# Fitting a minibinder to a hydrogenase maturation protease

Our target was a hydrogenase maturation protease from Bryobacterales, possibly just one domain of it. The site combined helices and loops, with leucines, a proline and a phenylalanine lying among charged and polar side chains.

The target sequence: MKTIILAIGNSLRRDDGAAHRVLELLESQSGVFTRSLLQLAPEQSEEIAPARIVVFVDADIEPGPPRIERLPRGDPPPRSPLAHSLRPAEVVALARSLFHFTGQAYVCRVPGADFSEGEGLSGTASRNAIRAAELLRDLLYTPESR

The starting minibinder, 67 residues long: PEKDLKVKFGYVTISLHKEDDGTVNVTIIGKPEDIDERVMSILKFMIKRMRQLNPDVKKVDTKVIFL

The predicted pose of the binder on its target:
């Protein structure tokens, strides 16, 4: 079983870097591969293709508790133009179309409170990153074959 | 053989077809406002994939069909 976790965000925009903290809090595990990125590109579609589980970790401007949501298996919904990078659902759709990805995909949302220029997480984002790491551990320790 | 690659991205369809003479025909179908940086990044990636799968590619011809 192979799990890939991609953390996305800009550490120069305060809490937009929260996903990277989540990865720092995870212990190394056999069969679990992590990568920190500024943004998603089509190349991630090839990278995630062999995984049985892929998780995208991303900061969230909306307040609330962190959560993990399953991405649906259908086509992603259309969205407004002007974004400069791909969304998780779009990367997964490319992986399905071009690389025969058949795994399960999730998004882990990490709410932040401060997205101004600068480094370092707010207290809110730091606490949420800890909780998000707990959620990811629970996801990773839910064996189907054990 | 992998002579055809097709992706839907939102309302845009990108299709690549490799001809026997080494030409890759690219067709992009969509509204002008939907054909953005992300579509172009996906297209470049798909052309790279096509060249990997077909070493005899010599030429890429692109056609855009606006809806």
């Amino acid at each position: 079983m192979k799990t890939i976790i991609l953390a996305i965000g800009n550490s120069l925009r305060r809490d937009d870097g929260a996903a990277h903290r989540v990865l720092e809090l995870l212990e190394s595990q056999s069969g679990v591969f992590t990568r920190s990125l500024l943004q998603l590109a089509p190349e991630q579609s090839e990278e995630i293709a062999p995984a049985r589980i892929v998780v995208f970790v991303d900061a969230d401007i909306e307040p609330g508790p962190p959560r993990i949501e399953r991405l649906p298996r259908g086509d992603p919904p259309p969205r407004s133009p002007l974004a400069h990078s791909l969304r998780p659902a779009e990367v997964v759709a490319l992986a399905r179309s071009l690389f025969h990805f058949t795994g399960q995909a999730y998004v882990c949302r990490v709410p932040g409170a401060d997205f101004s220029e600068g480094e370092g997480l707010s207290g809110t984002a730091s606490r949420n990153a800890i909780r998000a790491a707990e959620l990811l551990r629970d996801l990773l320790y839910t064996p189907e074959s054990r | 053989p992998e002579k055809d690659l097709k992706v839907k991205f939102g309302y845009v369809t990108i299709s690549l077809h490799k001809e026997d003479d080494g030409t890759v025909n690219v067709t992009i179908i969509g509204k002008p406002e939907d054909i953005d940086e992300r579509v172009m990044s996906i297209l470049k990636f798909m052309i790279k994939r096509m060249r990997q799968l077909n070493p005899d590619v010599k030429k890429v011809d692109t056609k855009v069909i606006f809806l």

Every structure and every effect on binding here was computed, so take them as plausible guesses rather than measurements.

At the start, the binder's first strand laid Val7 and Phe9 on the target, while its first helix offered Glu37, Arg38, Ser41, Ile42, Phe45 and Arg49. Each mutant made one substitution in the best design so far.

## The first strand, the first helix and nearby loops

We began with V7I, which was predicted to diminish binding. On the binder's strand, isoleucine rested against target Leu94 and Leu98, just as valine had. The extra carbon may have fitted awkwardly, but the contacts did not explain the loss.

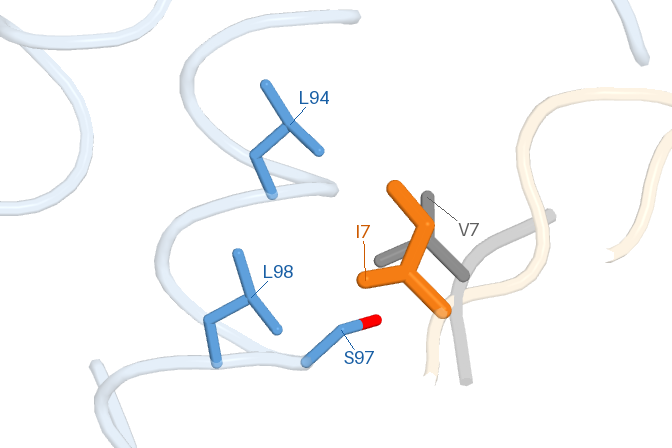
V7I beside target Leu94, Ser97 and Leu98, with the old side chain gray, the new one orange and target residues blue. The close-ups each come from a single predicted structure, whose polar contacts are dashed; the text goes by what most predictions agree on, which may be fewer bonds.

With R49E, predicted affinity was lower. This helix position still touched target Phe99, and binder Met46 gained contact with target Leu98. However, the glutamate put a negative charge near target Glu46, making repulsion the likely cost.

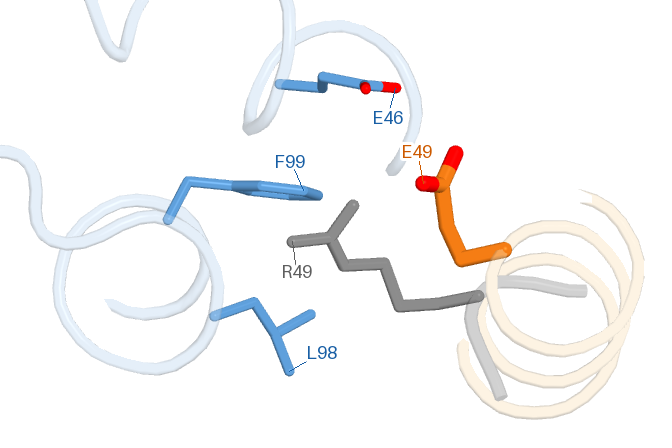
R49E with target Glu46, Leu98 and Phe99.

The D36I mutant was predicted to bind worse. The binder's loop aspartate had only grazed target Leu82, whereas isoleucine settled against Pro81. Meanwhile, binder Phe9 lost target Leu86 and binder Arg38 lost target Ala83, so the new contact may have come at their expense.

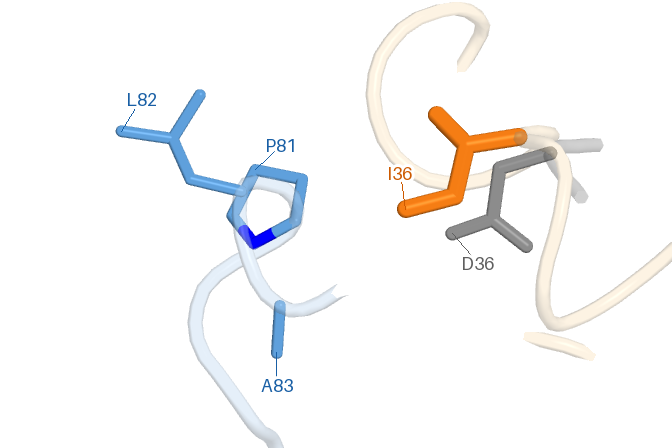
D36I near target Pro81, Leu82 and Ala83.

F45Y, in the helix, was predicted to diminish binding. Both rings lay against target Pro42, Glu43, Leu98 and Phe99. With those partners unchanged, we could only suspect that the added hydroxyl was poorly accommodated in a largely nonpolar patch.

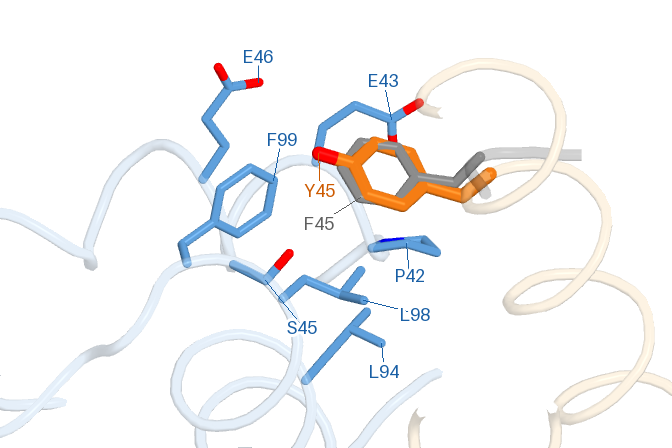
F45Y among target Pro42, Glu43, Leu98 and Phe99.

S41M left predicted affinity about the same. Methionine kept this helix position's contact with target Pro42 and also reached Leu86, which binder Phe9 lost. Binder Val7 picked up target Ser97, and binder Lys8 formed a salt bridge with target Asp75, yet these gains brought no net benefit.

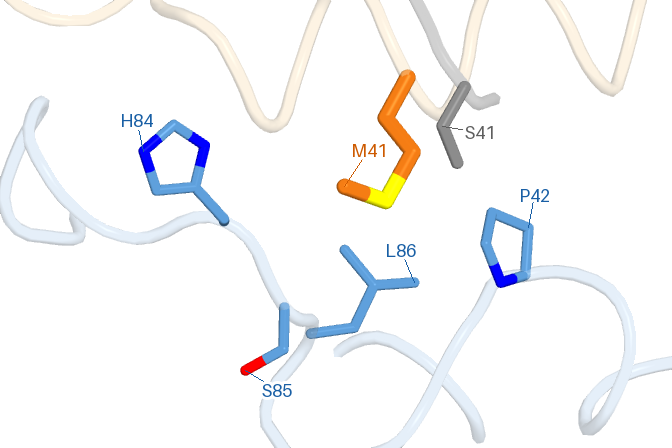
S41M with target Pro42, His84, Ser85 and Leu86.

The F9R mutant was predicted to bind far more weakly. The strand's phenylalanine had leaned on target Leu86 and Glu90, but with arginine the binder could not be placed reliably. You might expect arginine to pair with that glutamate, but the nonpolar ring apparently mattered more.

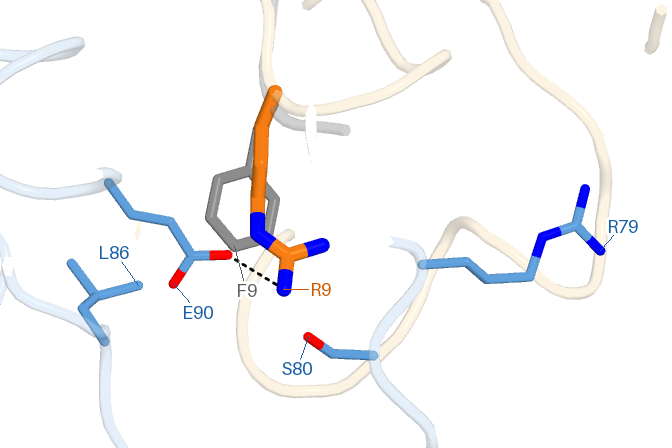
F9R with target Arg79, Ser80, Leu86 and Glu90.

Y11N made little difference to predicted binding. The binder's loop tyrosine had rested on target Pro78, while asparagine found no lasting partner, suggesting that this contact was dispensable.

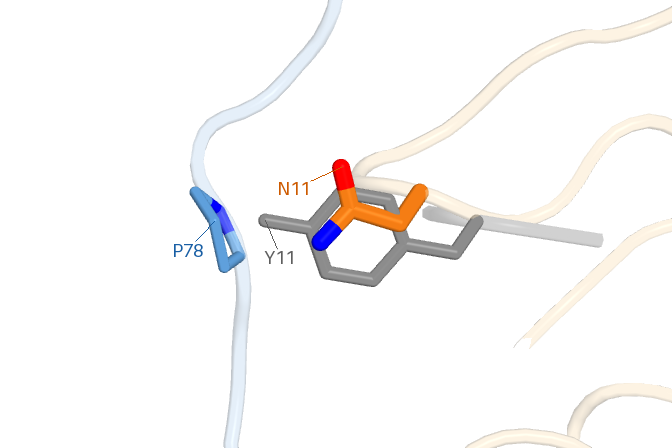
Y11N beside target Pro78.

## Along the binder's helix

With E37I, predicted affinity was essentially unchanged. Glutamate had lain against target His84 and hydrogen-bonded to it, whereas isoleucine only brushed it, and binder Ile42 lost target Leu86. The hydrogen bond seemed to be worth little, as is common where water competes. The starting sequence remained the best design so far.

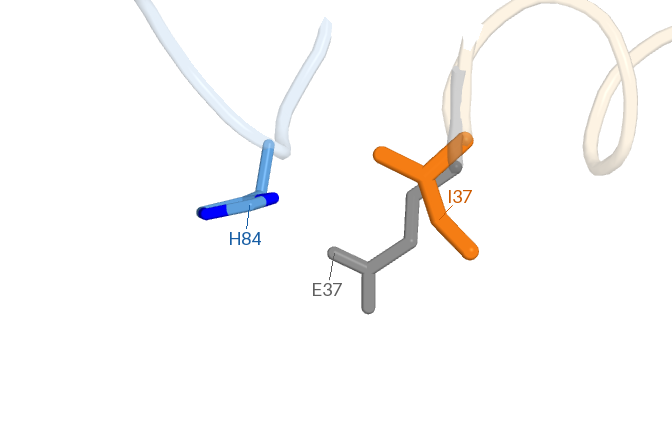
E37I beside target His84.

R38I was predicted to boost binding. Arginine had stretched along target Arg79, Ala83, His84, Ser85 and Leu86, bringing two positive charges together. Isoleucine kept only His84, Ser85 and Leu86, probably relieving the repulsion while preserving useful packing. Elsewhere, binder Met46 gained target Leu98, binder Glu37 lost its hydrogen bond to target His84, and binder Ile42 lost target Leu86. We carried R38I forward.

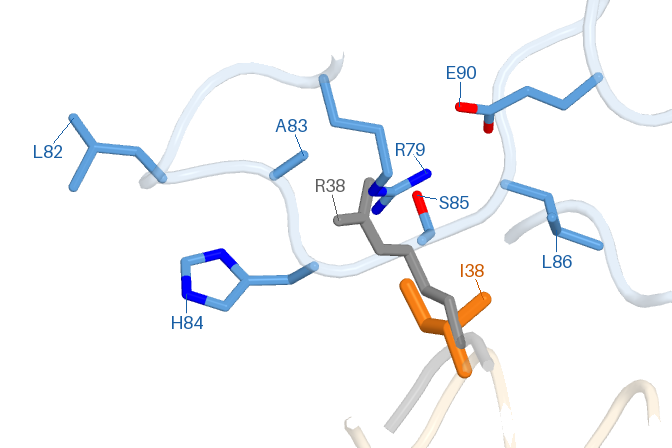
R38I with target Arg79, His84, Ser85 and Leu86.

On that new background, S41K lowered predicted affinity. Lysine pressed against target Pro42, which serine now scarcely reached. Binder Lys8 gained a salt bridge to target Asp75 and binder Tyr11 met target Pro78, but binder Phe9 lost target Arg79 and Leu86. Since methionine had been tolerated here earlier, charge or the disturbance of Phe9 seemed a likelier cause than length.

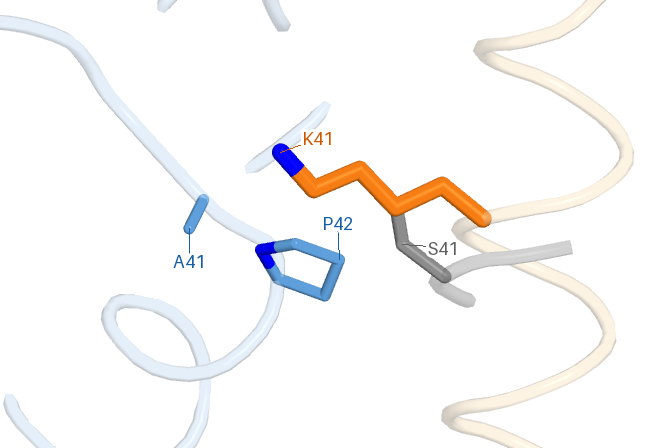
S41K near target Ala41 and Pro42.

The F45Y mutant, now made alongside R38I, was predicted to bind far worse. Tyrosine retained target Pro42, Glu43 and Phe99 and made a hydrogen bond to Glu46, but it lost Leu98. Even with a partner, the hydroxyl appeared to suit this patch poorly.

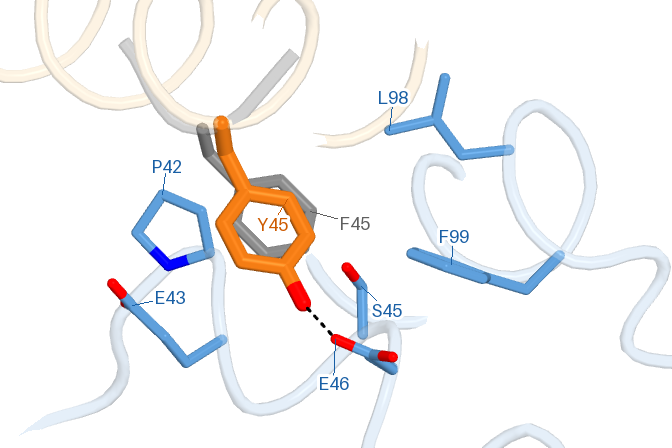
F45Y with target Pro42, Glu43, Glu46, Leu98 and Phe99.

## The strand beside target Ser97 and Leu98

K6R had no appreciable effect on predicted binding. Lysine and arginine carry the same charge, and each merely skimmed target Ser97.

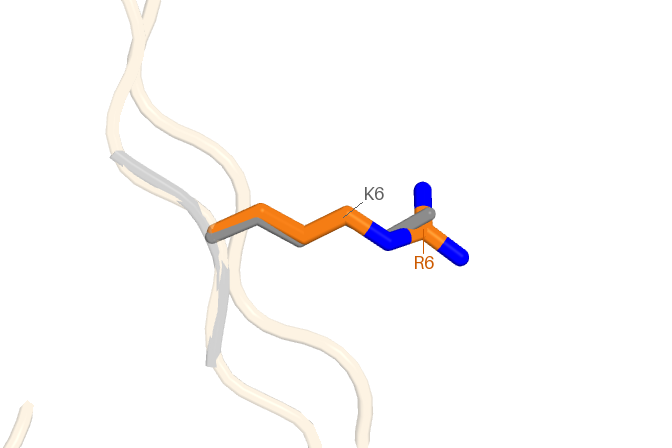
K6R, with no target residue near enough to be drawn.

The L5M mutant was predicted to bind about as tightly as the best design so far. Methionine covered target Leu98 as leucine had, a conservative nonpolar exchange. Binder Arg49 gained a salt bridge with target Glu46 while binder Phe45 lost target Leu98, changes that may have offset each other.

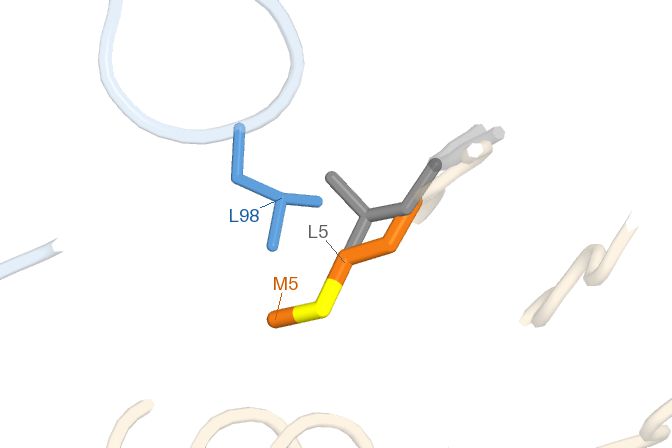
L5M beside target Leu98.

## The helix face around target Pro42

With I42F, predicted affinity was far lower. The binder's isoleucine had sat against target Leu94, and phenylalanine yielded no trustworthy arrangement of the complex. The ring was perhaps too bulky for that space, although we had no contacts to confirm it.

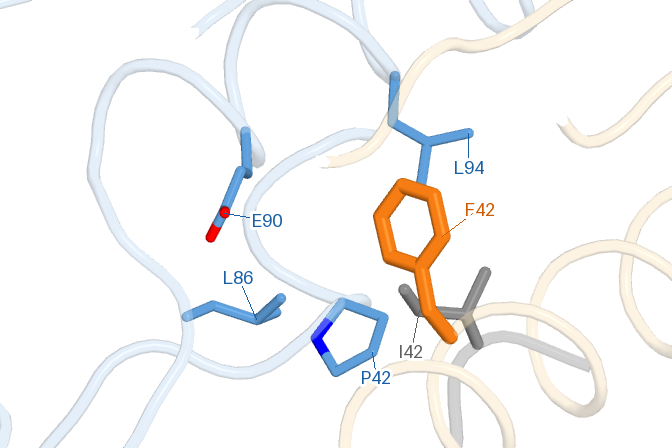
I42F with target Pro42, Leu86, Glu90 and Leu94.

The F45V mutant was predicted to bind more tightly. Valine kept target Pro42, Glu43 and Phe99 while giving up Leu98. Elsewhere, binder Glu2 gained a hydrogen bond to target His100, binder Lys6 made a backbone hydrogen bond to target Ser97, and binder Ser41 closed in on target Pro42. A smaller nonpolar side chain may have let both helix and strand sit more snugly, which would also fit the losses with the larger tyrosine. F45V joined R38I in the best design so far.

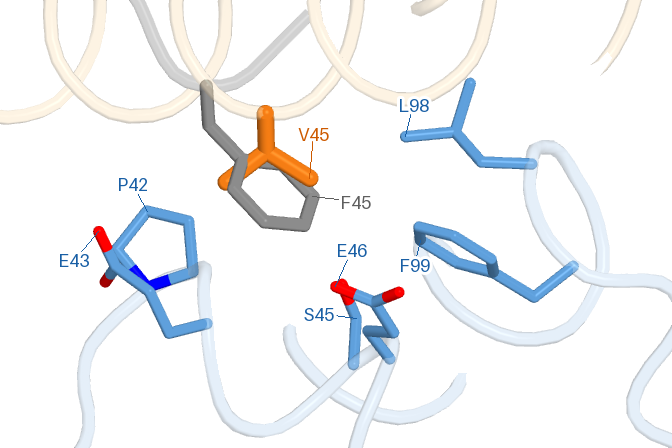
F45V among target Pro42, Glu43, Leu98 and Phe99.

I38L left predicted affinity roughly where it was. Leucine kept target Ser85 and Leu86 and traded His84 for Pro42. Either branched, uncharged side chain seemed to serve, consistent with charge having been arginine's drawback. Isoleucine stayed.

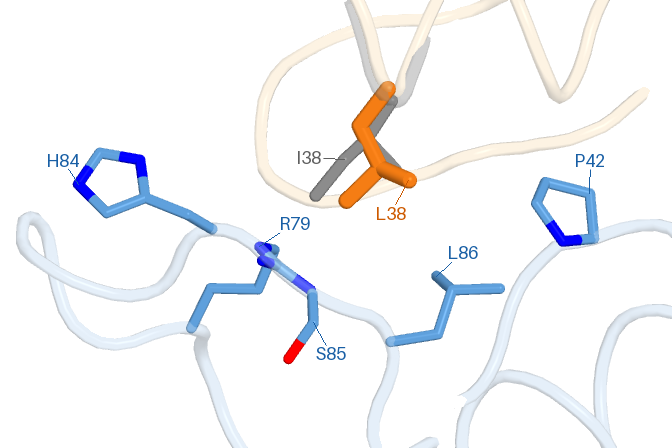
I38L with target Pro42, His84, Ser85 and Leu86.

## The strand and the loop leading into it

K6T was predicted to leave binding much the same. Threonine preserved the hydrogen bond to target Ser97. Because that bond involved the backbone, the choice of side chain probably mattered little.

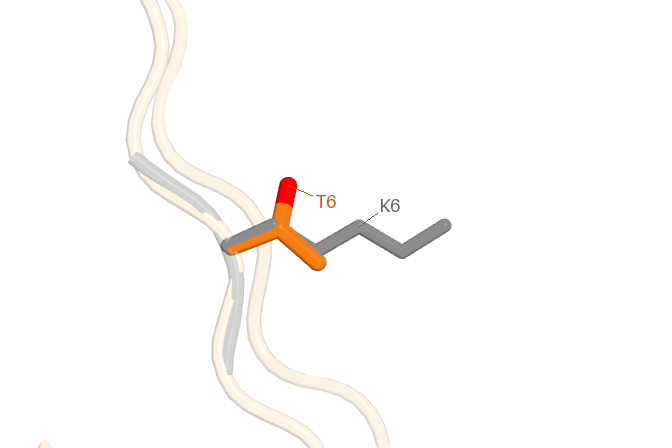
K6T, with no target residue close enough to show.

F9N was predicted to diminish binding sharply. The binder's phenylalanine had been nestled against target Arg79, Leu86 and Glu90, and asparagine gave no dependable binding geometry. A long charged residue and a short polar one had now both fared badly here, pointing to a need for a broad nonpolar surface.

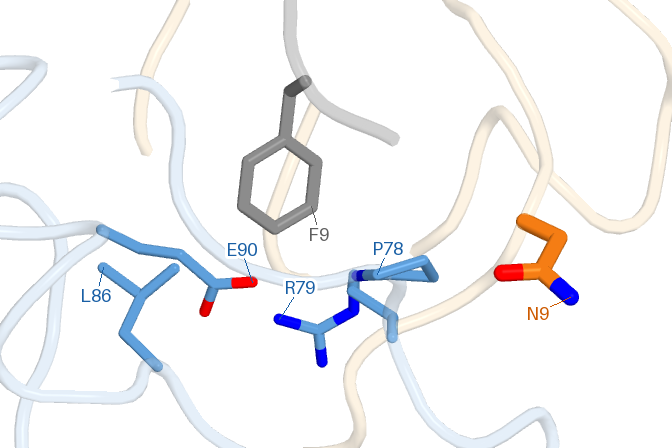
F9N laid onto the earlier design's pose, with target Pro78, Arg79, Leu86 and Glu90.

With E2S, predicted affinity hardly moved. The binder's loop glutamate had hydrogen-bonded to target His100, while serine made no persistent contact. That bond was therefore unlikely to explain much of the gain from F45V.

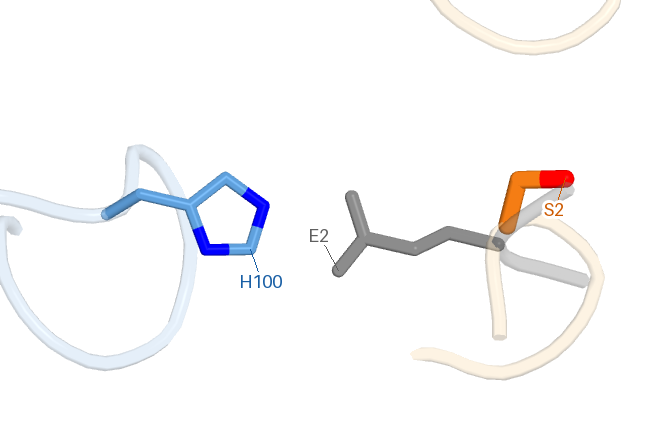
E2S near target His100.

## The whole interface

The best design overall carried R38I and F45V, and it was predicted to bind far better than the start, with a confidently modelled interface.

Its sequence: PEKDLKVKFGYVTISLHKEDDGTVNVTIIGKPEDIDEIVMSILKVMIKRMRQLNPDVKKVDTKVIFL

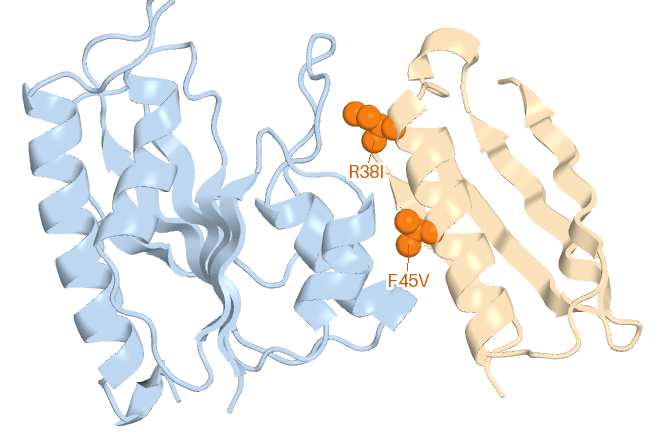
The final complex, with the target pale blue, the binder pale orange and the side chains changed by R38I and F45V as orange spheres.

So what did this target want? The predictions favored a nonpolar face shared between the binder's strand and helix. On the strand, that meant Phe9 against target Arg79, Leu86 and Glu90, Val7 against target Leu94 and Leu98, and leucine or methionine at position 5. On the helix, it meant isoleucine or leucine at 38 beside target Ser85 and Leu86, Ile42 against target Pro42 and Leu94, and a compact valine at 45 by target Pro42 and Phe99.

At the polar edge, the predictions preferred arginine to glutamate at binder position 49, where it finally lay on target Phe99 and hydrogen-bonded to the backbone of Leu98. Binder Lys48 and Gln52 engaged target Glu46, although neither was varied. Binder positions 2, 6, 11 and 37 tolerated the substitutions tried.

The predictions argued against like charges near target Arg79 or Glu46, lysine at binder position 41, polar replacements for binder Phe9, and extra bulk at binder positions 7, 42 and 45.